# Designing a minibinder for an Allomuricauda LytTR-type protein

The target is an HTH LytTR-type domain-containing protein from Allomuricauda.

Target sequence: MTANNNIIVIPEGNRRHFFKSNEIDWIQADKYYVNVYSKKGRTLLRITLKKLMEILPSNFIRTNRSTLVNVNSIRMITKNKVNSTITLNNDMEISISNNYCKDLEELLFV

Starting binder: EEEIRFNPRFTQLLQLRLRFLRLAKKSKGKGKASKDVKVKLRRLRRLIRRIAKNGDDDEETKKIIQELEKLVDELQ

Predicted starting complex, target first:
């Protein structure tokens, strides 16, 4: 089976932004904007995280209130007594908040 | 401290599980949508079994395969 490489179309006003789904590593919301971190760098878009979750394919998981992560970009998850940390293929580390730990454990069977 | 490493096989199976879960959520209130979902789930079952034949799997991967088979059986 080939990797899921569908095109994601993100609207922003009169513009549309195109991403291959595997191109996006993670997304961070900040007030009225989201930062889309992809292989090409950071793209700042005026869109809500809620709207993005409606558009994005299922391989994007929510790790806290403001953060989505592409499971295709995960190298490993480290779980300890206090918290869990996602390490991406580019060695970026993303913390999983307590409110989301149980959902991720059920998803990953950990 | 536990580590779960995402090898390509594990990631592939996790993506299938995530797709299944989203499809199952969509079909709960709609009988018509469940027919289309059932066709997609049957195709996915064949794919899962093909993937499962060709590897020694770690425990996390075995769990995902088992849960995908269970989900497909429940939605038939």

All structures and binding changes here are computed predictions, and none has been checked by measurement.

## The binder's strand and nearby contacts

Do the binder replacements E2G, F6L and E67K reduce predicted affinity?

Result: Yes, it seems to fall sharply, and no reliable complex emerges. In the starting binder, E2 pairs its backbone with target K79, F6 rests against target I74, R75 and I77, and E67 touches target F109. A floppier strand or the missing aromatic ring could be responsible, but this round cannot separate them.

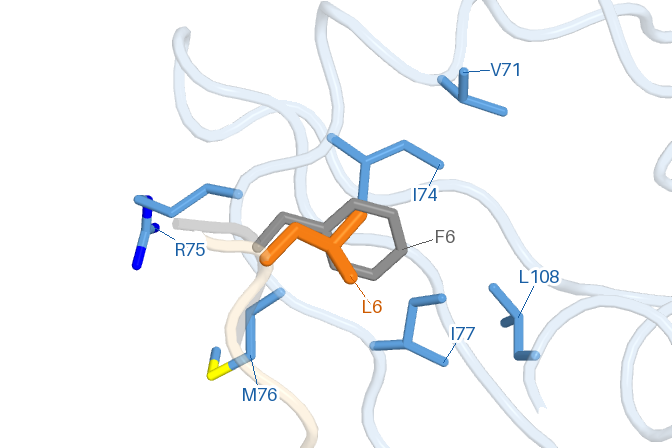
F6L near target I74, R75 and I77, with the old side chain gray, the new one orange and target residues blue. Each close-up shows one of several predicted models, with close polar atoms joined by dashes; the text goes by what most predictions agree on, which may be fewer bonds.

Do E1H and Q15N cost us anything in predicted binding?

Result: No, the model gains binding, and both enter the working design. At the binder's tip, H1 trades contact with target T78 for a light touch on K79 and N80. On the first helix, N15 keeps the hydrogen bond to target N72. A shorter amide may hold that bond with less freedom to move, though either replacement could supply the gain.

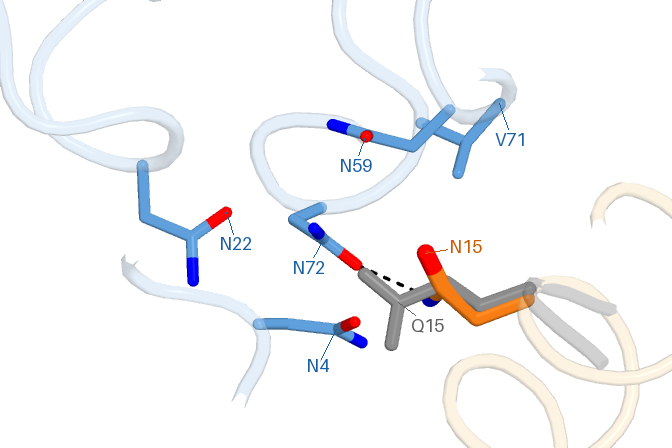
Q15N beside target V71 and N72.

What do E2S, E3D and R19E do to binding?

Result: They are predicted to weaken it. S2 keeps the backbone bond to target K79 but loses the packing against it. D3 and E19 gain hydrogen bonds to target T78 and S58, respectively, while binder R22 loses its bond to the backbone of target L56. New hydrogen bonds need not add up to a better interface.

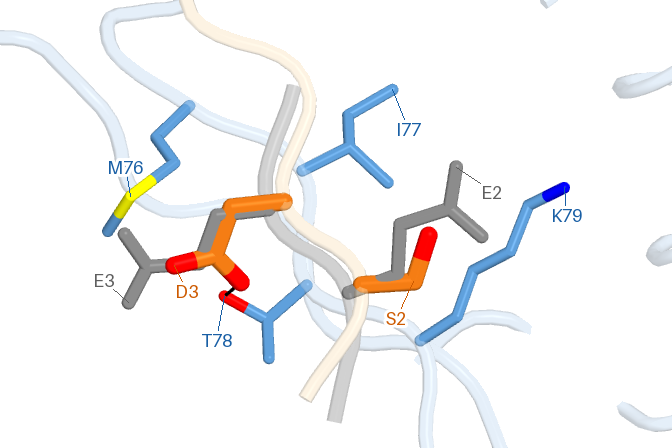
E3D and E2S along target M76 to K79.

## Along the first helix

In what direction, if any, would L21R move binding?

Result: Downward, by prediction. L21 only grazes target L107, whereas arginine lies against it. Elsewhere, binder R17 and E67 stop packing on target F109, and I4 shifts from target V110 to F109. The long, charged side chain may unsettle the fit around the target's tail.

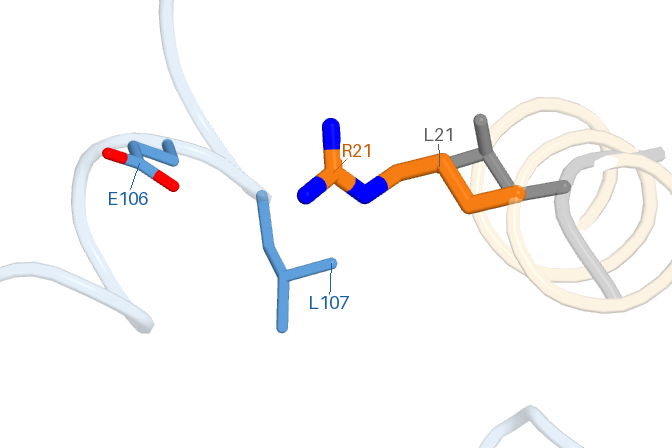
L21R near target E106 and L107.

Do R5P and S34T reduce the binder's predicted affinity?

Result: Yes, it seems to drop steeply, with no trustworthy pose. Proline removes the positive charge that strand residue R5 holds close to target R75, which ought to help. S34, on the second helix, has no lasting target contact. The contacts do not explain this loss.

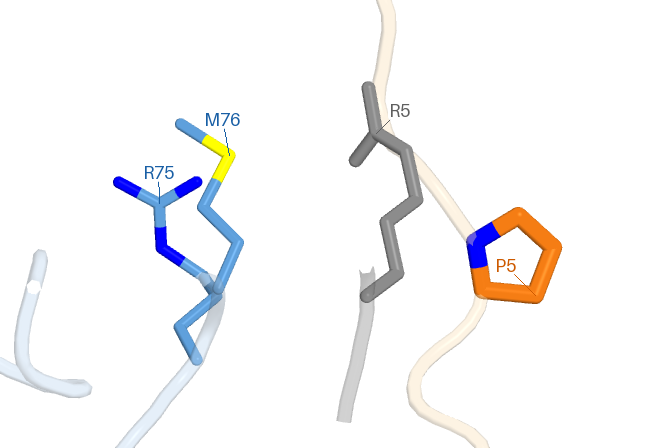
R5P near target R75 and M76, with the variant laid onto the earlier design's pose.

Do E3Q, N15E and L18K cost us anything?

Result: Yes, much of the predicted binding is lost, and the pose becomes uncertain. Binder E3 only brushes the target's strand, but N15 bonds to target N72, and L18 nestles against target S58, I61, V71 and L107. Putting lysine into that largely hydrophobic patch is a plausible culprit, as is the acid at position 15.

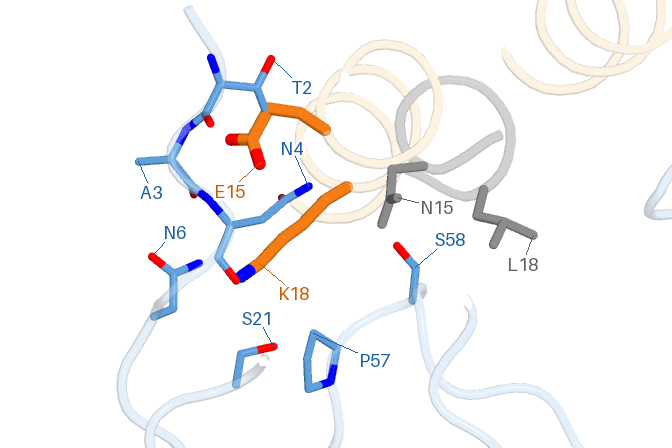
L18K and N15E with target N4, P57 and S58, the variant laid onto the earlier design's pose.

What do F6H, L14Y and L47T do to binding?

Result: They greatly weaken it in the model, which cannot place the binder with confidence. Histidine makes the ring against target I74 and I77 more polar, and tyrosine may crowd the space L14 fills against target V71 and L108. Binder L47 has no steady target contact here, though threonine could disturb its helix.

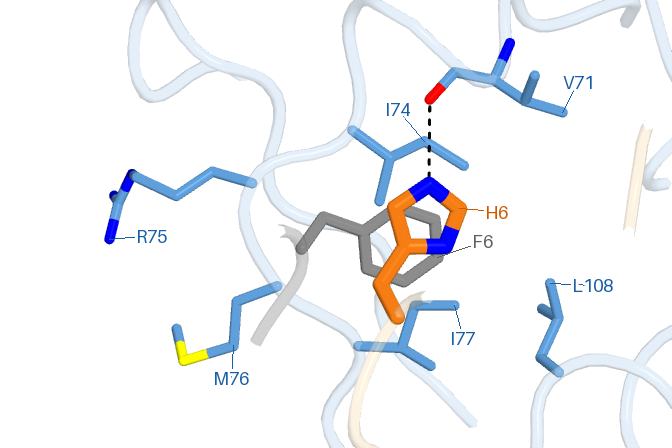
F6H among target I74, R75, I77 and L108.

Which way, if at all, would N15D move binding?

Result: Far downward, according to the prediction. Aspartate loses the hydrogen bond to target N72 and instead meets target M1 and N4, while contacts around the target's tail rearrange. The two side chains are nearly the same size, but aspartate is charged and cannot donate a hydrogen bond. This lone replacement suggests that the site prefers a neutral amide.

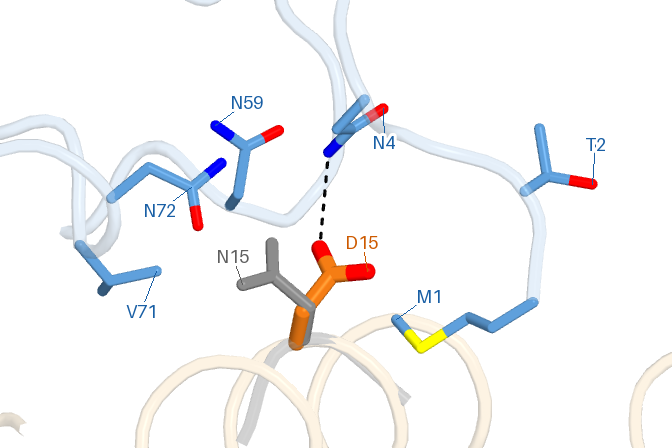
N15D with target M1, N4 and N72.

Does L14I reduce the binder's predicted affinity?

Result: No, affinity seems to increase, and I14 joins the working design. Isoleucine keeps the contact with target L108 and gives up V71. Meanwhile, R45 and I48 on the binder's second helix reach target F109, and E67 leaves it. The differently branched side chain may let the helices settle better against the target's hydrophobic tail.

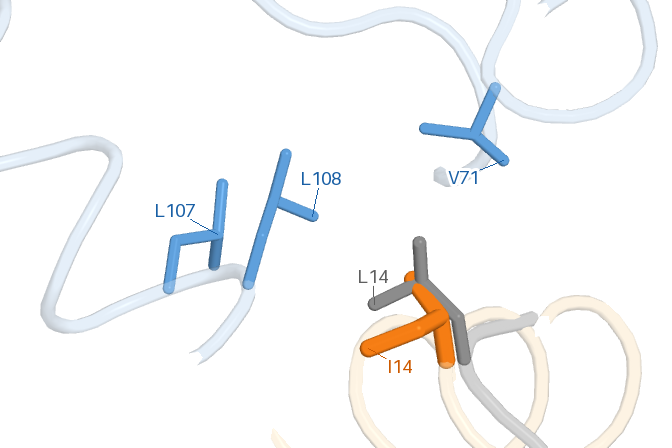
L14I beside target V71, L107 and L108.

## The target's L56 loop and the paired strands

Do R22Y and Q76T cost us anything in binding?

Result: Yes, some predicted binding is lost. Binder R22 bonds to the backbone of target L56 and lies along P57 and S58, whereas tyrosine merely grazes S58. Position 76, at the binder's end, makes no steady contact in either form, so losing arginine's reach and hydrogen bond is the likelier cause.

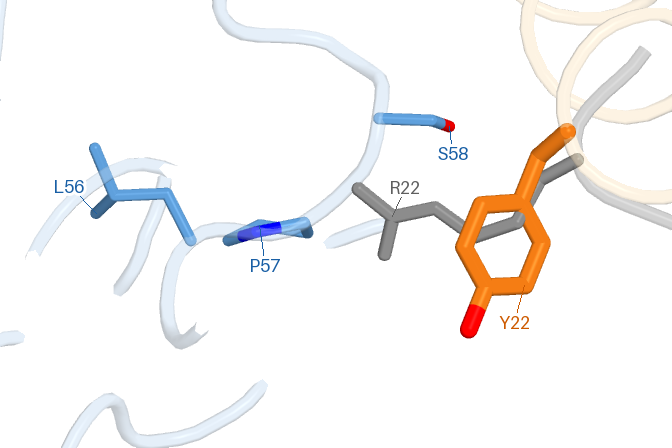
R22Y by target L56, P57 and S58.

What do E2I, R22Y and E69T do to binding?

Result: They weaken computed binding. I2 preserves the backbone bond to target K79, and binder position 69 stays off the interface. Y22 now has no stable target contact, which again points toward the missing arginine without isolating it.

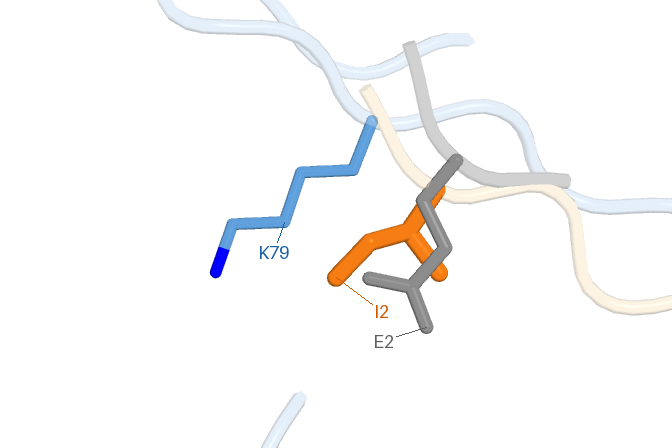
E2I beside target K79.

In what direction, if any, would I4L, R19A and I48T move binding?

Result: Downward, the model suggests. L4 keeps the backbone bond to target I77 but shifts its side chain from V110 to F109. Position 19 barely meets the target either way. T48 loses the contact isoleucine makes with target F109, perhaps because threonine offers that ring less hydrophobic surface.

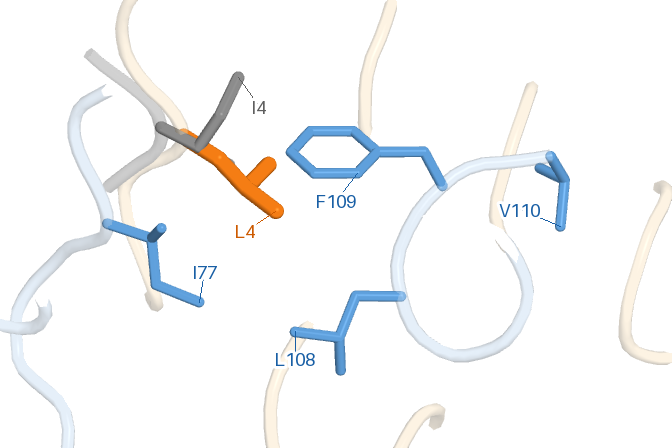
I4L among target I77, F109 and V110.

Does E3I reduce the binder's predicted affinity?

Result: No, affinity seems steady, and the working design keeps E3. Glutamate skims target M76, I77 and T78, while isoleucine packs against M76. This strand position may be too exposed for added hydrophobic contact to count for much.

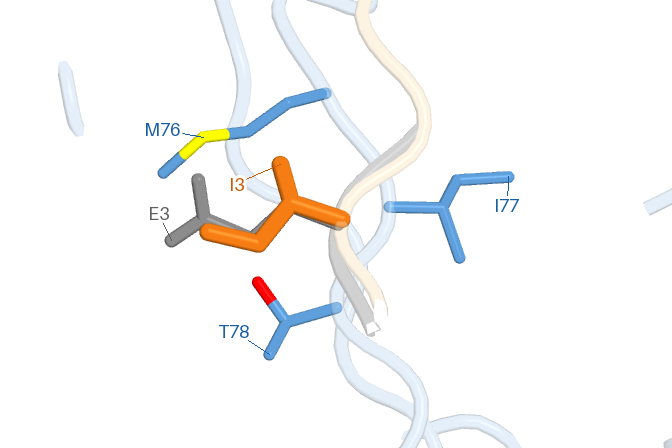
E3I next to target M76, I77 and T78.

Do E2H, I4L and R19K cost us anything?

Result: Yes, predicted binding suffers heavily, and no dependable pose remains. Binder E2 and I4 make the backbone bonds to target K79 and I77, while R19 is peripheral. Since L4 has already appeared in a docked complex, suspicion falls on H2 or on the combination.

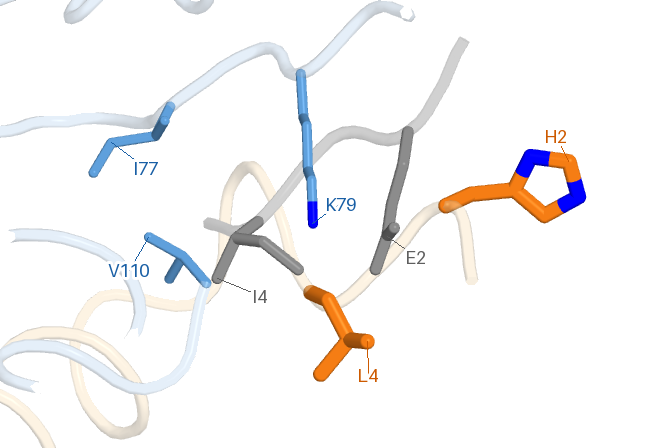
I4L and E2H near target I77, K79 and V110, with the variant laid onto the earlier design's pose.

## Around target N72 and the C-terminal helix

What do R5P, T11I and I64M do to binding?

Result: They are predicted to strengthen it, and the working design takes all three. P5 removes the like-charge pairing with target R75, I11 packs on target N72 as threonine did, and M64 makes no steady contact. Binder I4 moves from target V110 onto L108, and E2 reaches target F109. Charge relief and a more hydrophobic position 11 may both help, but neither is isolated. The earlier loss with R5P evidently depends on its accompanying replacement or background.

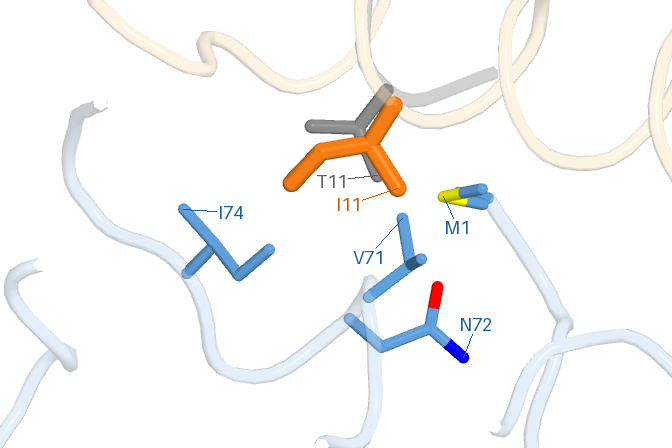
T11I near target V71, N72 and I74.

Which way, if at all, would I4S, I11L and I48T move binding?

Result: Steeply downward in the prediction, leaving no credible pose. Binder I4 packs on target L108 and F109, I11 on N72, and I48 now on L107. Serine and threonine strip hydrophobic surface from the residues facing the target's last helix, a likely cause, though leucine's different shape may contribute.

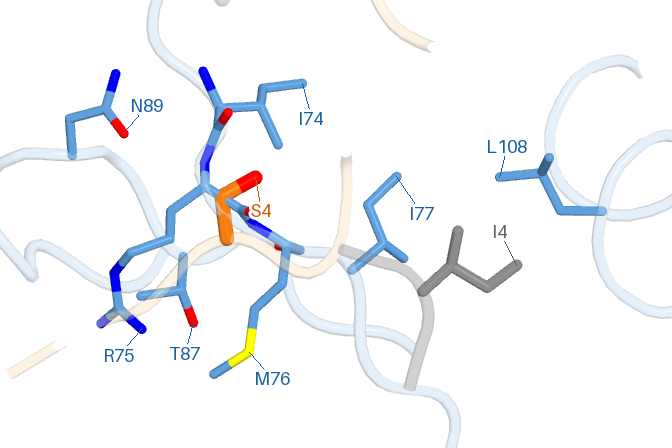
I4S near target I77 and L108, with the variant laid onto the earlier design's pose.

Do E2H, R19L and G29R reduce the binder's predicted affinity?

Result: Yes, it seems to decrease greatly. H2 retains the backbone bond to target K79 but loses F109. L19 still only brushes target S58, and R29 stays off the interface. Elsewhere, binder I4 and F10 leave target L108, and R17 exchanges its salt bridge with target D103 for backbone hydrogen bonds. This looser packing may explain the loss, although arginine could also strain the binder loop where glycine sits.

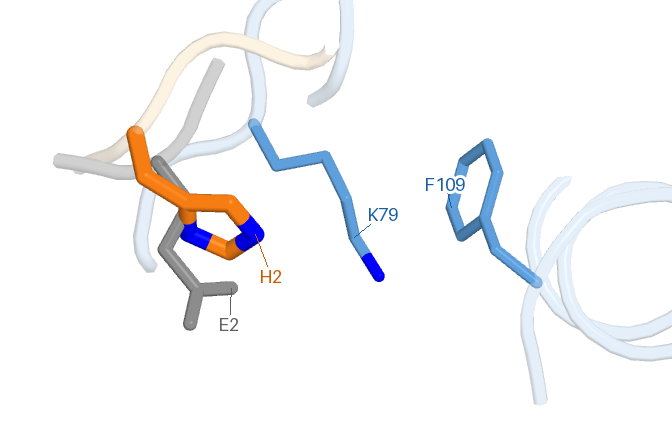
E2H near target K79 and F109.

Does L21R cost us anything in this newer working design?

Result: Yes, a great deal of predicted binding is lost. Arginine forms a salt bridge with target D103, which leucine hardly touches. Yet the binder's strand gives up contacts: E2 with target F109, E3 with T78, and I4 with L108. In both backgrounds, R21 seems to gain a local contact at the expense of the wider fit.

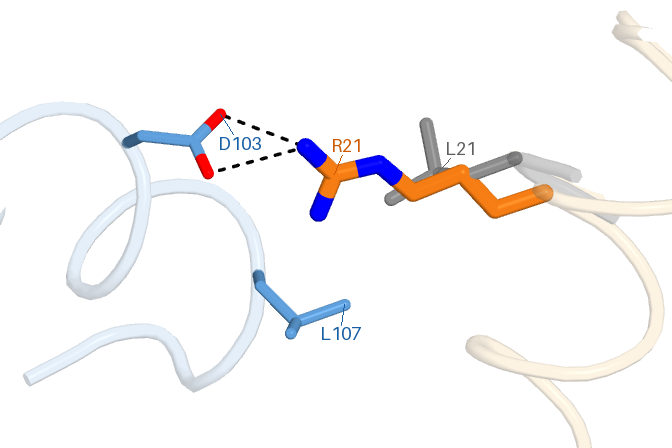
L21R beside target D103 and L107.

## What the target wants

The best design carries E1H, R5P, T11I, L14I, Q15N and I64M. It is predicted to bind far better than the starting binder, with a confidently modelled interface.

Final binder: HEEIPFNPRFIQLINLRLRFLRLAKKSKGKGKASKDVKVKLRRLRRLIRRIAKNGDDDEETKKMIQELEKLVDELQ

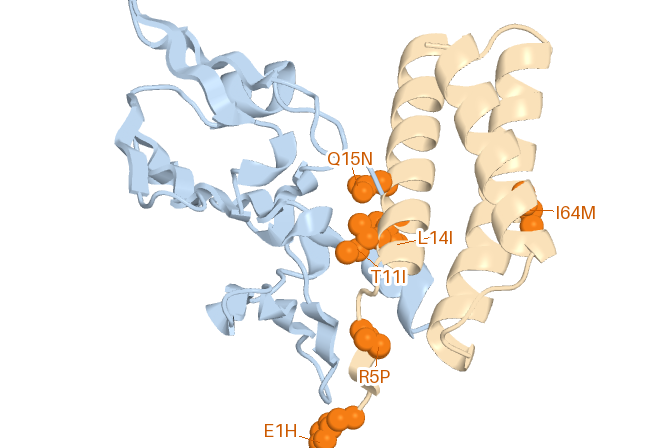
The final complex, with the target pale blue, the binder pale orange and side chains that differ from the start as orange spheres.

The predictions favor a binder strand whose backbone pairs with target K79, I77 and R75 through E2, I4 and F6. They also favor a hydrophobic face: F6 against target V71, I74 and I77, I14 against V71, L18 against I61, and I4, F10 and I48 against the L107 to F109 stretch. Around that face, the preferred polar contacts are a neutral amide at 15 for target N72, R17 for target D103, and R22 for the backbone of target L56.

The same predictions argue against aspartate at binder position 15 and arginine at 21. With less certainty, because the replacements come in groups, they discourage replacing E2, F6 or R22, adding bulk at 14, and putting polar or charged side chains at 4, 18 or 48.